The target is Surface antigen from Povalibacter, possibly a single domain of it.

Target sequence: MNTRVLLSALAMSTVLLSSGASAAGLGFLKNSPLYYFTQADMKLMNEAARAVLDAPEPHGQREWKNPKTGYSGKVESLGNFRSADGETCRKLKLWNQAKGIESESVFPVCKTEKGDWQLASGKELTKV

Starting nanobody, numbered sequentially along the chain: EVQLVESGGGLVQAGGSLRLSCAASGSIFDSVLMRWYRQAPGKQRELVASILLFDLTSYVDSVKGRFTISRDNAENTLYLQMNSLKPEDTAVYYCWDKKYKDPDKSYWGQGTQVTVSS

The predicted pose of the binder on its target:
């Protein structure tokens, strides 16, 4: 049995999750757990994301679960980053599941002087 | 099926402010991406601002720091606050919505005119 074939299969699983909010990213909706999310699921996910963004910890995380739907997810900050303009930034990793489907997306975000987080797709970010 | 109706446009002097509203006929809770576009006479429609999941926003460079996109899910309304307006901001402004439960469709409003005099 050729062991190289098994390693190739493992490498395929990470390609689908690299695009967050780009124009190409909207295609992910057809195979996304978000397709099944109710208003309550969306609220739980959004609250977890805000909690991670607002926390001082550079590697904060939050899990959420809706007991009515059985859907769940996890939000994780991948550390603090700095943009070329000196902005404080983070990369949010979201994992979600519904109906036996799961997805993972990464959202680069930077904090404005007013304290709001903005999407930073396309910016060069340097780990701090 | 969603209908979007923009309002709040008008005539304003340079340096002034306007707040645009986009009222949706149904819930916007499941809107994965909402946007404002604008189209000046003789030009292509261009993206102005986007609001994504978790209220993450983005803006075209020409409006950064002057325009603010926001949404109110309780009122099913998208907003564009426009400050420090310039004659170059003169255009018809359009609301746009993409729902995650209807991934093959997007929805457009009919537009509202913004005119900035020098």
């Amino acid at each position: 049995m050729n062991t190289r074939v098994l390693l190739s299969a493992l490498a395929m699983s990470t390609v689908l999750l690299s695009s967050g909010a780009s124009a190409a990213g909207l295609g992910f909706l057809k195979n996304s757990p978000l397709y099944y999310f109710t208003q309550a699921d969306m609220k739980l996910m959004n609250e977890a994301a805000r909690a991670v963004l607002d926390a001082p910890e550079p590697h904060g995380q939050r899990e959420w679960k809706n007991p009515k739907t059985g859907y769940s997810g996890k939000v994780e900050s991948l550390g603090n980053f700095r943009s070329a303009d000196g902005e404080t930034c983070r990369k949010l990793k979201l994992w979600n599941q519904a109906k036996g489907i799961e997805s993972e997306s990464v959202f680069p975000v930077c904090k404005t002087e007013k304290g709001d987080w903005q999407l930073a797709s396309g910016k060069e970010l340097t780990k701090v | 099926e969603v209908q979007l109706v923009e309002s709040g446009g008008g005539l304003v002097q340079a340096g002034g402010s306007l707040r645009l509203s986009c009222a949706a006929s149904g819930s916007i809770f499941d809107s994965v991406l909402m946007r404002w576009y604008r189209q000046a006479p003789g030009k292509q429609r261009e993206l102005v601002a986007s609001i994504l999941l978790f209220d993450l926003t983005s803006y075209v460079d020409s409006v950064k720091g002057r325009f603010t996109i926001s949404r109110d899910n309780a009122e099913n309304t998208l907003y564009l606050q426009m400050n420090s307006l310039k004659p170059e901001d003169t255009a018809v402004y359009y609301c746009w919505d993409k729902k995650y439960k209807d991934p093959d469709k997007s929805y457009w409003g009919q537009g509202t005119q913004v005119t900035v005099s020098s």

All structures and changes in binding described here are computed predictions, and none has been measured.

What happens with K99S, when the binder's Lys99 in CDR3 has no lasting contact with the target? The candidate ranks far worse than the starting design, which remains the baseline. It cannot be placed reliably on the target. Contacts do not explain this, though the lysine may support the loop's shape.

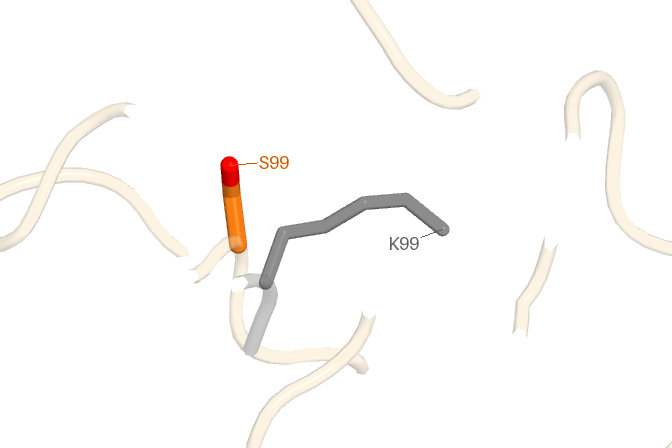
K99S is laid onto the baseline's pose, with no target residue near enough to draw; close-ups show old side chains in gray, new ones in orange and the target in blue. Each close-up shows one of several predicted models, with close polar atoms joined by dashes; only those that persist from model to model count as bonds in the text.

How does L56I/K99H fare? It changes Lys99 again, along with CDR2's Leu56, which rests on the target's strand residues Phe107, Val109 and Trp117. Predicted binding is far weaker, and no dependable pose emerges. Isoleucine branches closer to the backbone and may fit this surface poorly, but losing Lys99 could be enough by itself.

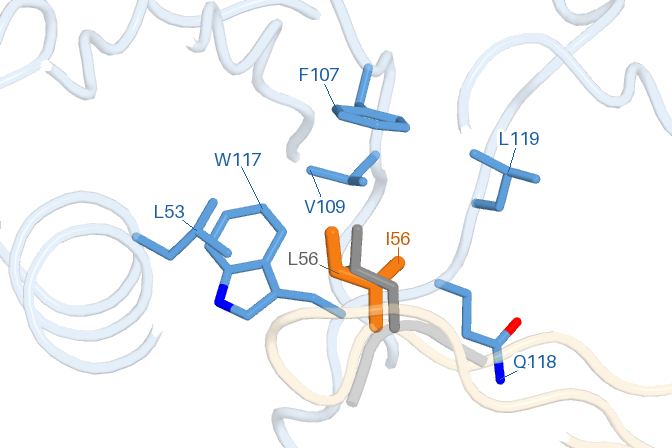
L56I is shown with target residues including Phe107, Val109 and Trp117.

What about L56M/K99R, which puts a flexible chain on that hydrophobic patch and keeps the positive charge at binder position 99? This candidate also ranks far worse, with an uncertain placement. If position 99 is responsible, charge alone is insufficient there, but the methionine could also be at fault.

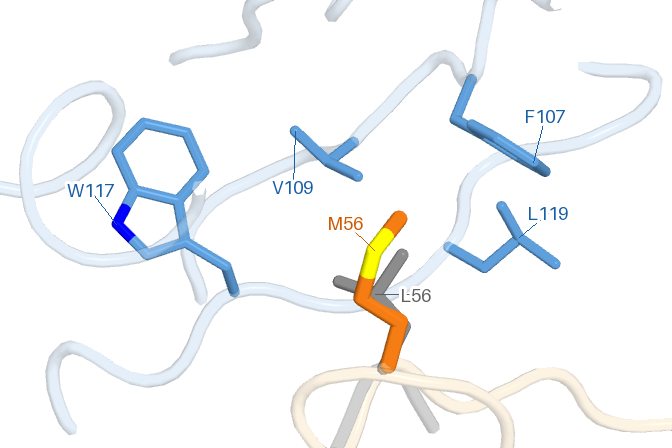
L56M is shown with the target's Phe107, Val109, Trp117 and Leu119.

How does CDR2 respond to L53I/T57D? The binder's Leu53 grazes the target's Leu34, Met42 and Met45, while its Thr57 forms a backbone-to-backbone hydrogen bond with the target's Leu119. The pair ranks worse and gives no trustworthy pose. Aspartate favors strand geometry less than threonine and might disturb that pairing, although neither substitution is tested alone.

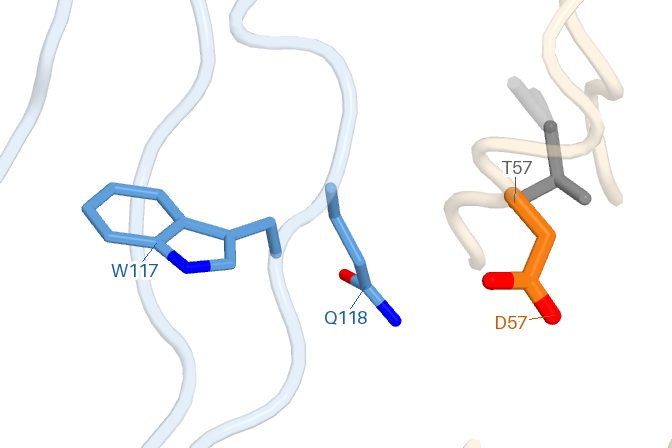
T57D is shown with the target's Trp117 and Gln118.

What does Y100E do? Tyr100 in CDR3 lies against the target's helical Leu34, Tyr35 and Met42 and hydrogen-bonds to the backbone of its Phe37. The candidate is predicted to bind far more weakly, and its position on the target is unresolved. Glutamate probably covers the hydrophobic residues poorly, and it cannot donate a hydrogen bond to a backbone carbonyl.

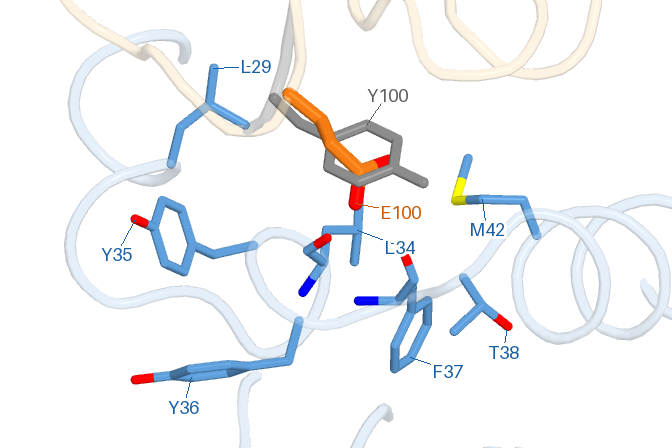
Y100E is laid onto the baseline's pose beside target residues including Leu34, Tyr35, Phe37 and Met42.

What follows from D104Y, given that Asp104 in CDR3 forms a salt bridge with the target's Lys30? The ranking is about the same, and the baseline stands. The tyrosine finds no lasting partner, so the salt bridge seems to contribute little, as is common for charge pairs exposed to water.

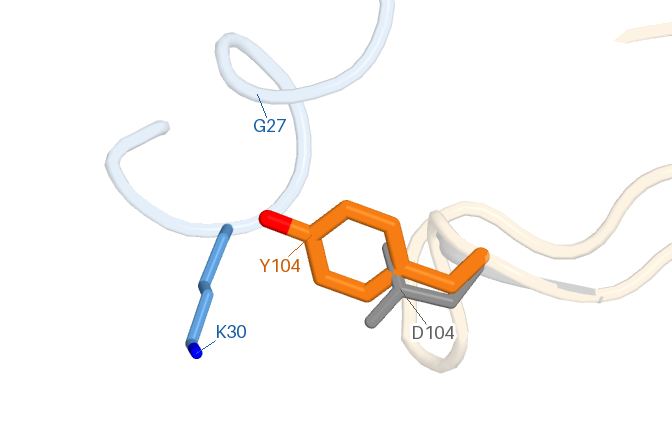
D104Y is shown with the target's Gly27 and Lys30, the old binder laid onto the new pose.

How does Y100R compare, replacing the ring that meets the target's Leu34, Tyr35, Met42 and Phe37 backbone? It ranks better and becomes the baseline. In a shifted pose, Arg100 hydrogen-bonds to the backbone of both Leu34 and Phe37 while still lying against Leu34 and Met42. The binder's Lys101 gives up its own bond to Phe37. Arginine probably suits the site because its stem covers hydrophobic surface while its tip donates hydrogen bonds to carbonyls.

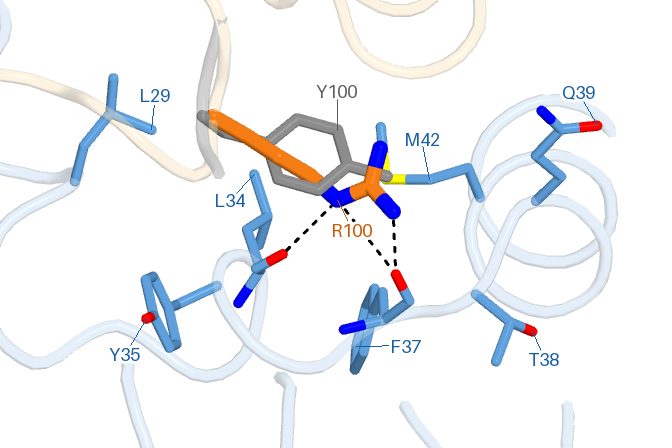
Y100R is shown with target residues including Leu34, Phe37 and Met42.

What is the effect of R35Q/L56T? The binder's Arg35, at the end of CDR1, has no persistent target contact, and its Leu56 now sits on the target's Val109 and Trp117. The candidate ranks far worse, with no credible pose. Threonine may be too short and polar for that patch, though the loss of Arg35 could matter too.

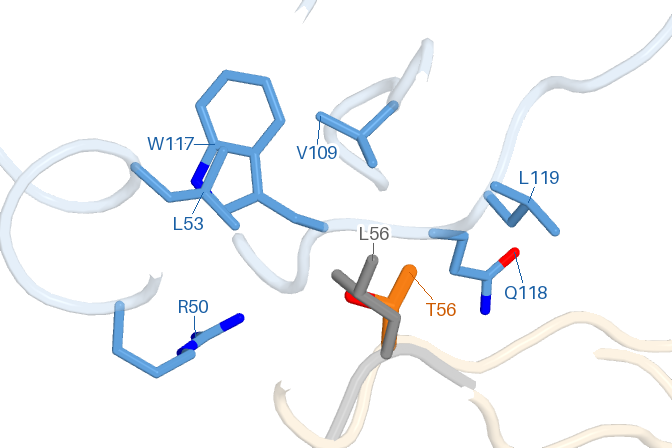
L56T is shown with target residues including Val109, Trp117 and Leu119.

What does R100W make of the site where the binder's arginine bonds to the target's backbone at Leu34 and Phe37 and touches Leu34 and Met42? Binding is predicted to be weaker. The pose moves, and tryptophan keeps only the Met42 contact. The backbone hydrogen bonds are gone, suggesting that a well-placed donor matters more here than bulk.

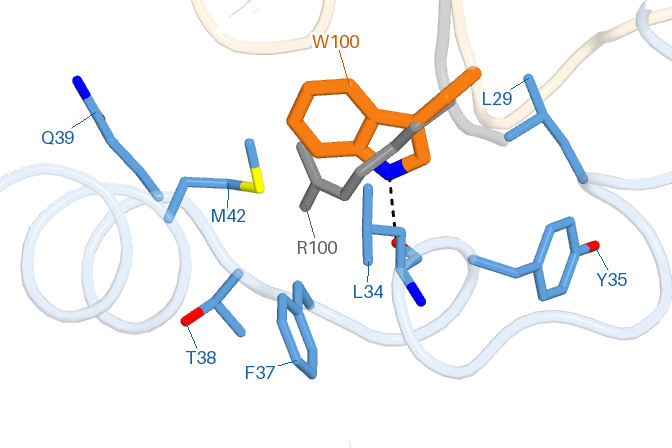
R100W is shown with target residues including Leu34, Phe37 and Met42.

Where does K98E/R100Y land? In CDR3, Lys98 lies against the target's Leu26 and Leu29, and Arg100, with its bonds to the target's backbone, reverts to tyrosine. The candidate ranks far worse and cannot be placed with confidence. The starting design had a defined pose with Tyr100, so suspicion falls on Glu98, whose carboxylate would sit close to the leucines.

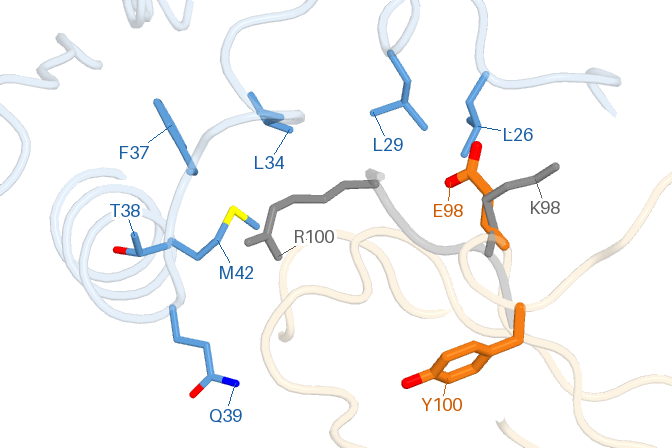
K98E/R100Y is laid onto the baseline's pose beside target residues including Leu26, Leu29, Leu34 and Phe37.

And V32I/R100Y, which pairs the same reversion with an enlargement of CDR1's Val32, a neighbor of the target's Leu29? It ranks worse. In an adjusted pose, Ile32 reaches the target's Leu26 as well as Leu29. Tyr100 meets the target's Leu29, Leu34, Tyr35 and Met42 and bonds to the Phe37 backbone, but not to that of Leu34. Losing arginine could account for the result, leaving the value of isoleucine unclear.

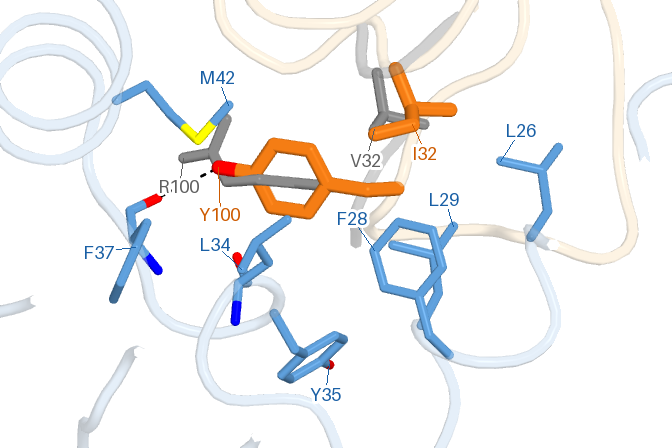
V32I/R100Y is shown with target residues including Leu26, Leu29, Leu34 and Phe37.

What comes of K101D, a charge reversal at the CDR3 lysine that leans on the target's Tyr35? Predicted binding is far weaker. The binder adopts a different pose, with Asp101 against the target's Asn31. The short, acidic side chain probably cannot replace lysine's long reach along the aromatic ring.

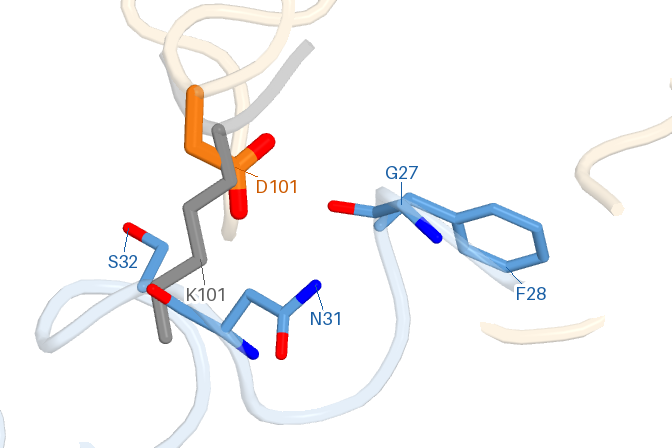
K101D is shown with the target's Gly27, Phe28, Asn31 and Ser32, the old binder laid onto the new pose.

How does S27T/D104Y rank? Ser27 in CDR1 hydrogen-bonds to the target's Gln39, and the binder's Asp104 still pairs with the target's Lys30. It comes out about level, so the baseline is kept. Thr27 only brushes Gln39, and Tyr104 rests against Lys30. The binder's Leu56 gains contact with the target's Phe107, and its Pro103 with the target's Gly27 and Lys30. Either the lost polar bonds matter little or the added packing offsets them.

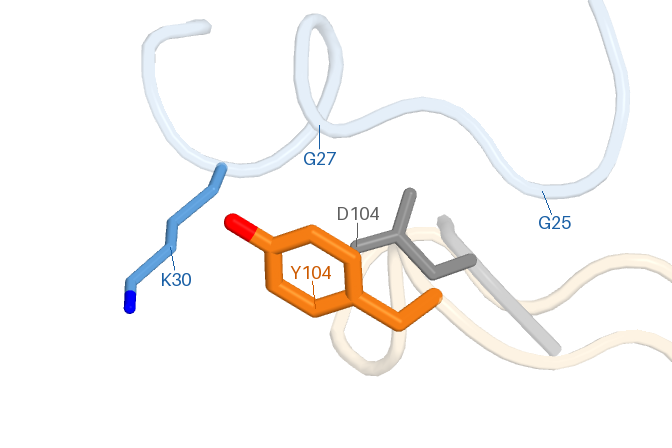
D104Y is shown with the target's Gly25, Gly27 and Lys30.

What happens when F29S/Y59D removes two aromatic rings, CDR1's Phe29 from the target's Gln39 and CDR2's Tyr59 from the target's Gln118? The candidate is predicted to bind more tightly, and both substitutions enter the baseline. Ser29 still touches Gln39, while Asp59 only skims Gln118.

As the pose shifts, the binder's Asp30 gains a hydrogen bond to Gln39, its Phe54 backbone bonds to the target's Asn46, and its Leu56 reaches the target's Phe107. Contact is lost between its Leu52 and Phe107, and between its Phe54 and the target's Met45. Smaller polar residues beside the glutamines may let the binder settle more favorably, but the credit cannot be divided between them.

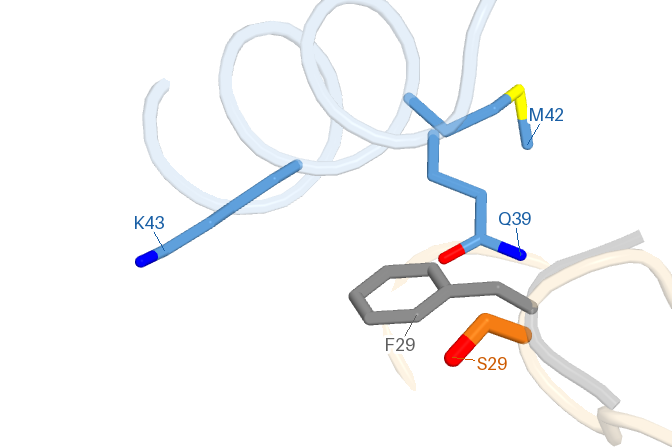
F29S is shown with the target's Gln39, Met42 and Lys43.

What does I28T/K98V bring? Ile28 in CDR1 has no regular target partner, and the binder's Lys98 now touches only the target's Leu26. The pair ranks better and is carried forward as the baseline. Thr28 likewise has no partner, while Val98 contacts the target's Ala23 and Leu26. The binder's framework Tyr37 now hydrogen-bonds to the target's Gly20 backbone and rests on its Ala21, and the binder's Leu52 regains the target's Phe107. A compact, uncharged valine plausibly lets this nonpolar stretch approach, although Thr28 may also contribute.

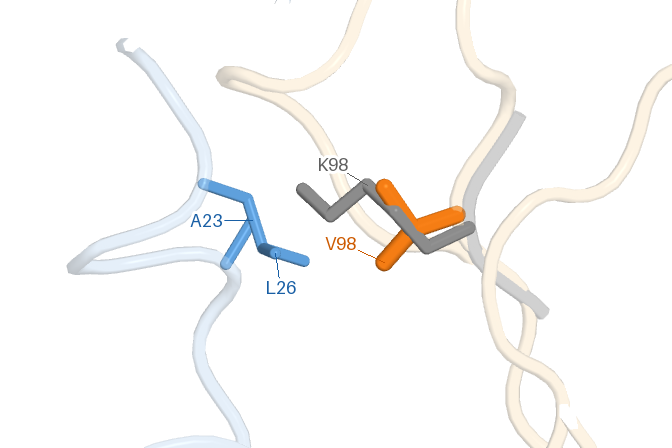
K98V is shown with the target's Ala23 and Leu26.

How does L56G/V98L perform? The binder's Leu56 now covers the target's Phe107, Val109, Gln118 and Leu119, and its Val98 sits against the target's Ala23 and Leu26. The candidate ranks far worse, and its placement is unreliable. Glycine removes the side chain from the strand patch and may loosen CDR2, while leucine might crowd position 98. Their separate effects are unknown.

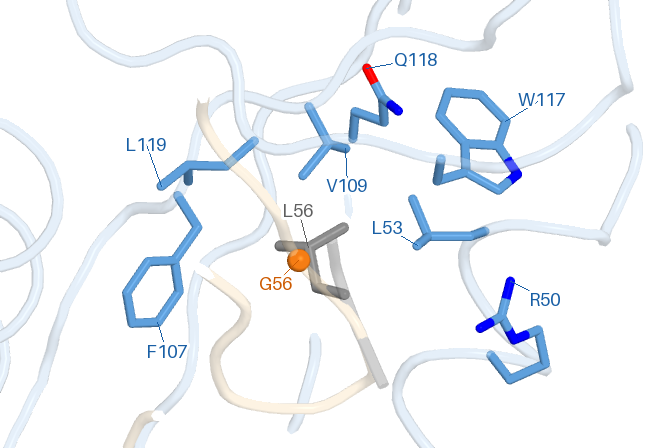
L56G is shown with target residues including Phe107, Val109, Gln118 and Leu119.

What is the result of adding two aromatic rings with L53F/P103Y? The binder's Leu53 touches the target's Met45, and Pro103 in CDR3 lies against the target's Leu26, Leu29 and Lys30. The candidate is predicted to bind more weakly, and the baseline is retained.

Phe53 spreads across the target's Leu34, Met42, Met45 and Leu94, and its backbone bonds to the target's Asn46. Tyr103 adds the target's Gly27 and Tyr35, which the binder's Lys101 also comes to rest on. However, the binder's Phe54 backbone loses its bonds to the target's Asn46 and Arg50, and its Trp96 leaves the target's Ser22. The larger rings may displace useful neighbors, or the loop may miss proline's rigidity.

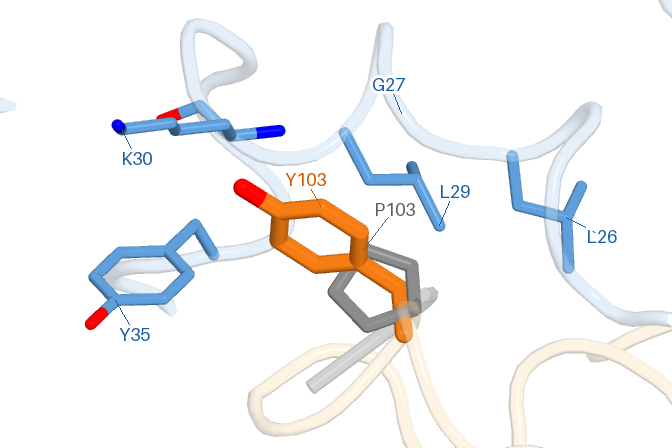
P103Y is shown with the target's Leu26, Gly27, Leu29, Lys30 and Tyr35.

The best design overall carries I28T/F29S/Y59D/K98V/Y100R. It ranks far better than the start, and its interface is predicted with confidence.

Final sequence: EVQLVESGGGLVQAGGSLRLSCAASGSTSDSVLMRWYRQAPGKQRELVASILLFDLTSDVDSVKGRFTISRDNAENTLYLQMNSLKPEDTAVYYCWDVKRKDPDKSYWGQGTQVTVSS

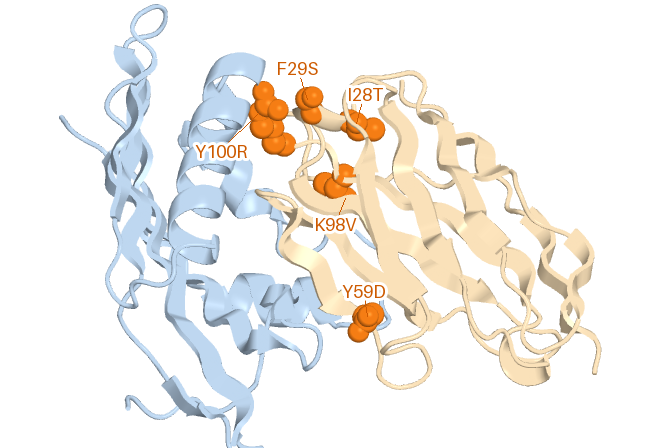
The final complex has the target in pale blue, the binder in pale orange and the side chains that differ from the start as orange spheres.

Against this target, the predictions favor a long hydrogen-bond donor at binder position 100, reaching the target's backbone at Leu34 and Phe37 while covering Leu34 and Met42. Arginine ranks above tyrosine, tryptophan and glutamate. Nearby, they favor keeping Lys99 and Lys101, with compact Val98 and Pro103 against the hydrophobic surface around the target's Leu26. Position 104 accepts either aspartate or tyrosine.

In CDR2, the modelled interface relies on hydrophobic Leu52, Phe54 and Leu56 around the target's Phe107, with backbone hydrogen bonds from Phe54 to the target's Asn46 and Arg50 and from Thr57 to its Leu119. Every candidate that replaces Leu56 ranks far worse, though always with a second substitution present. Small polar residues are favored beside the target's glutamines: the binder's Ser27, Ser29 and Asp30 at Gln39, and its Asp59, hydrogen-bonded in the final model, at Gln118.

The predictions argue against acidic residues at binder positions 100 and 101, and probably 98, and against enlarging positions 53 and 103 together. They also caution against treating a residue as free to change just because it has no target contact.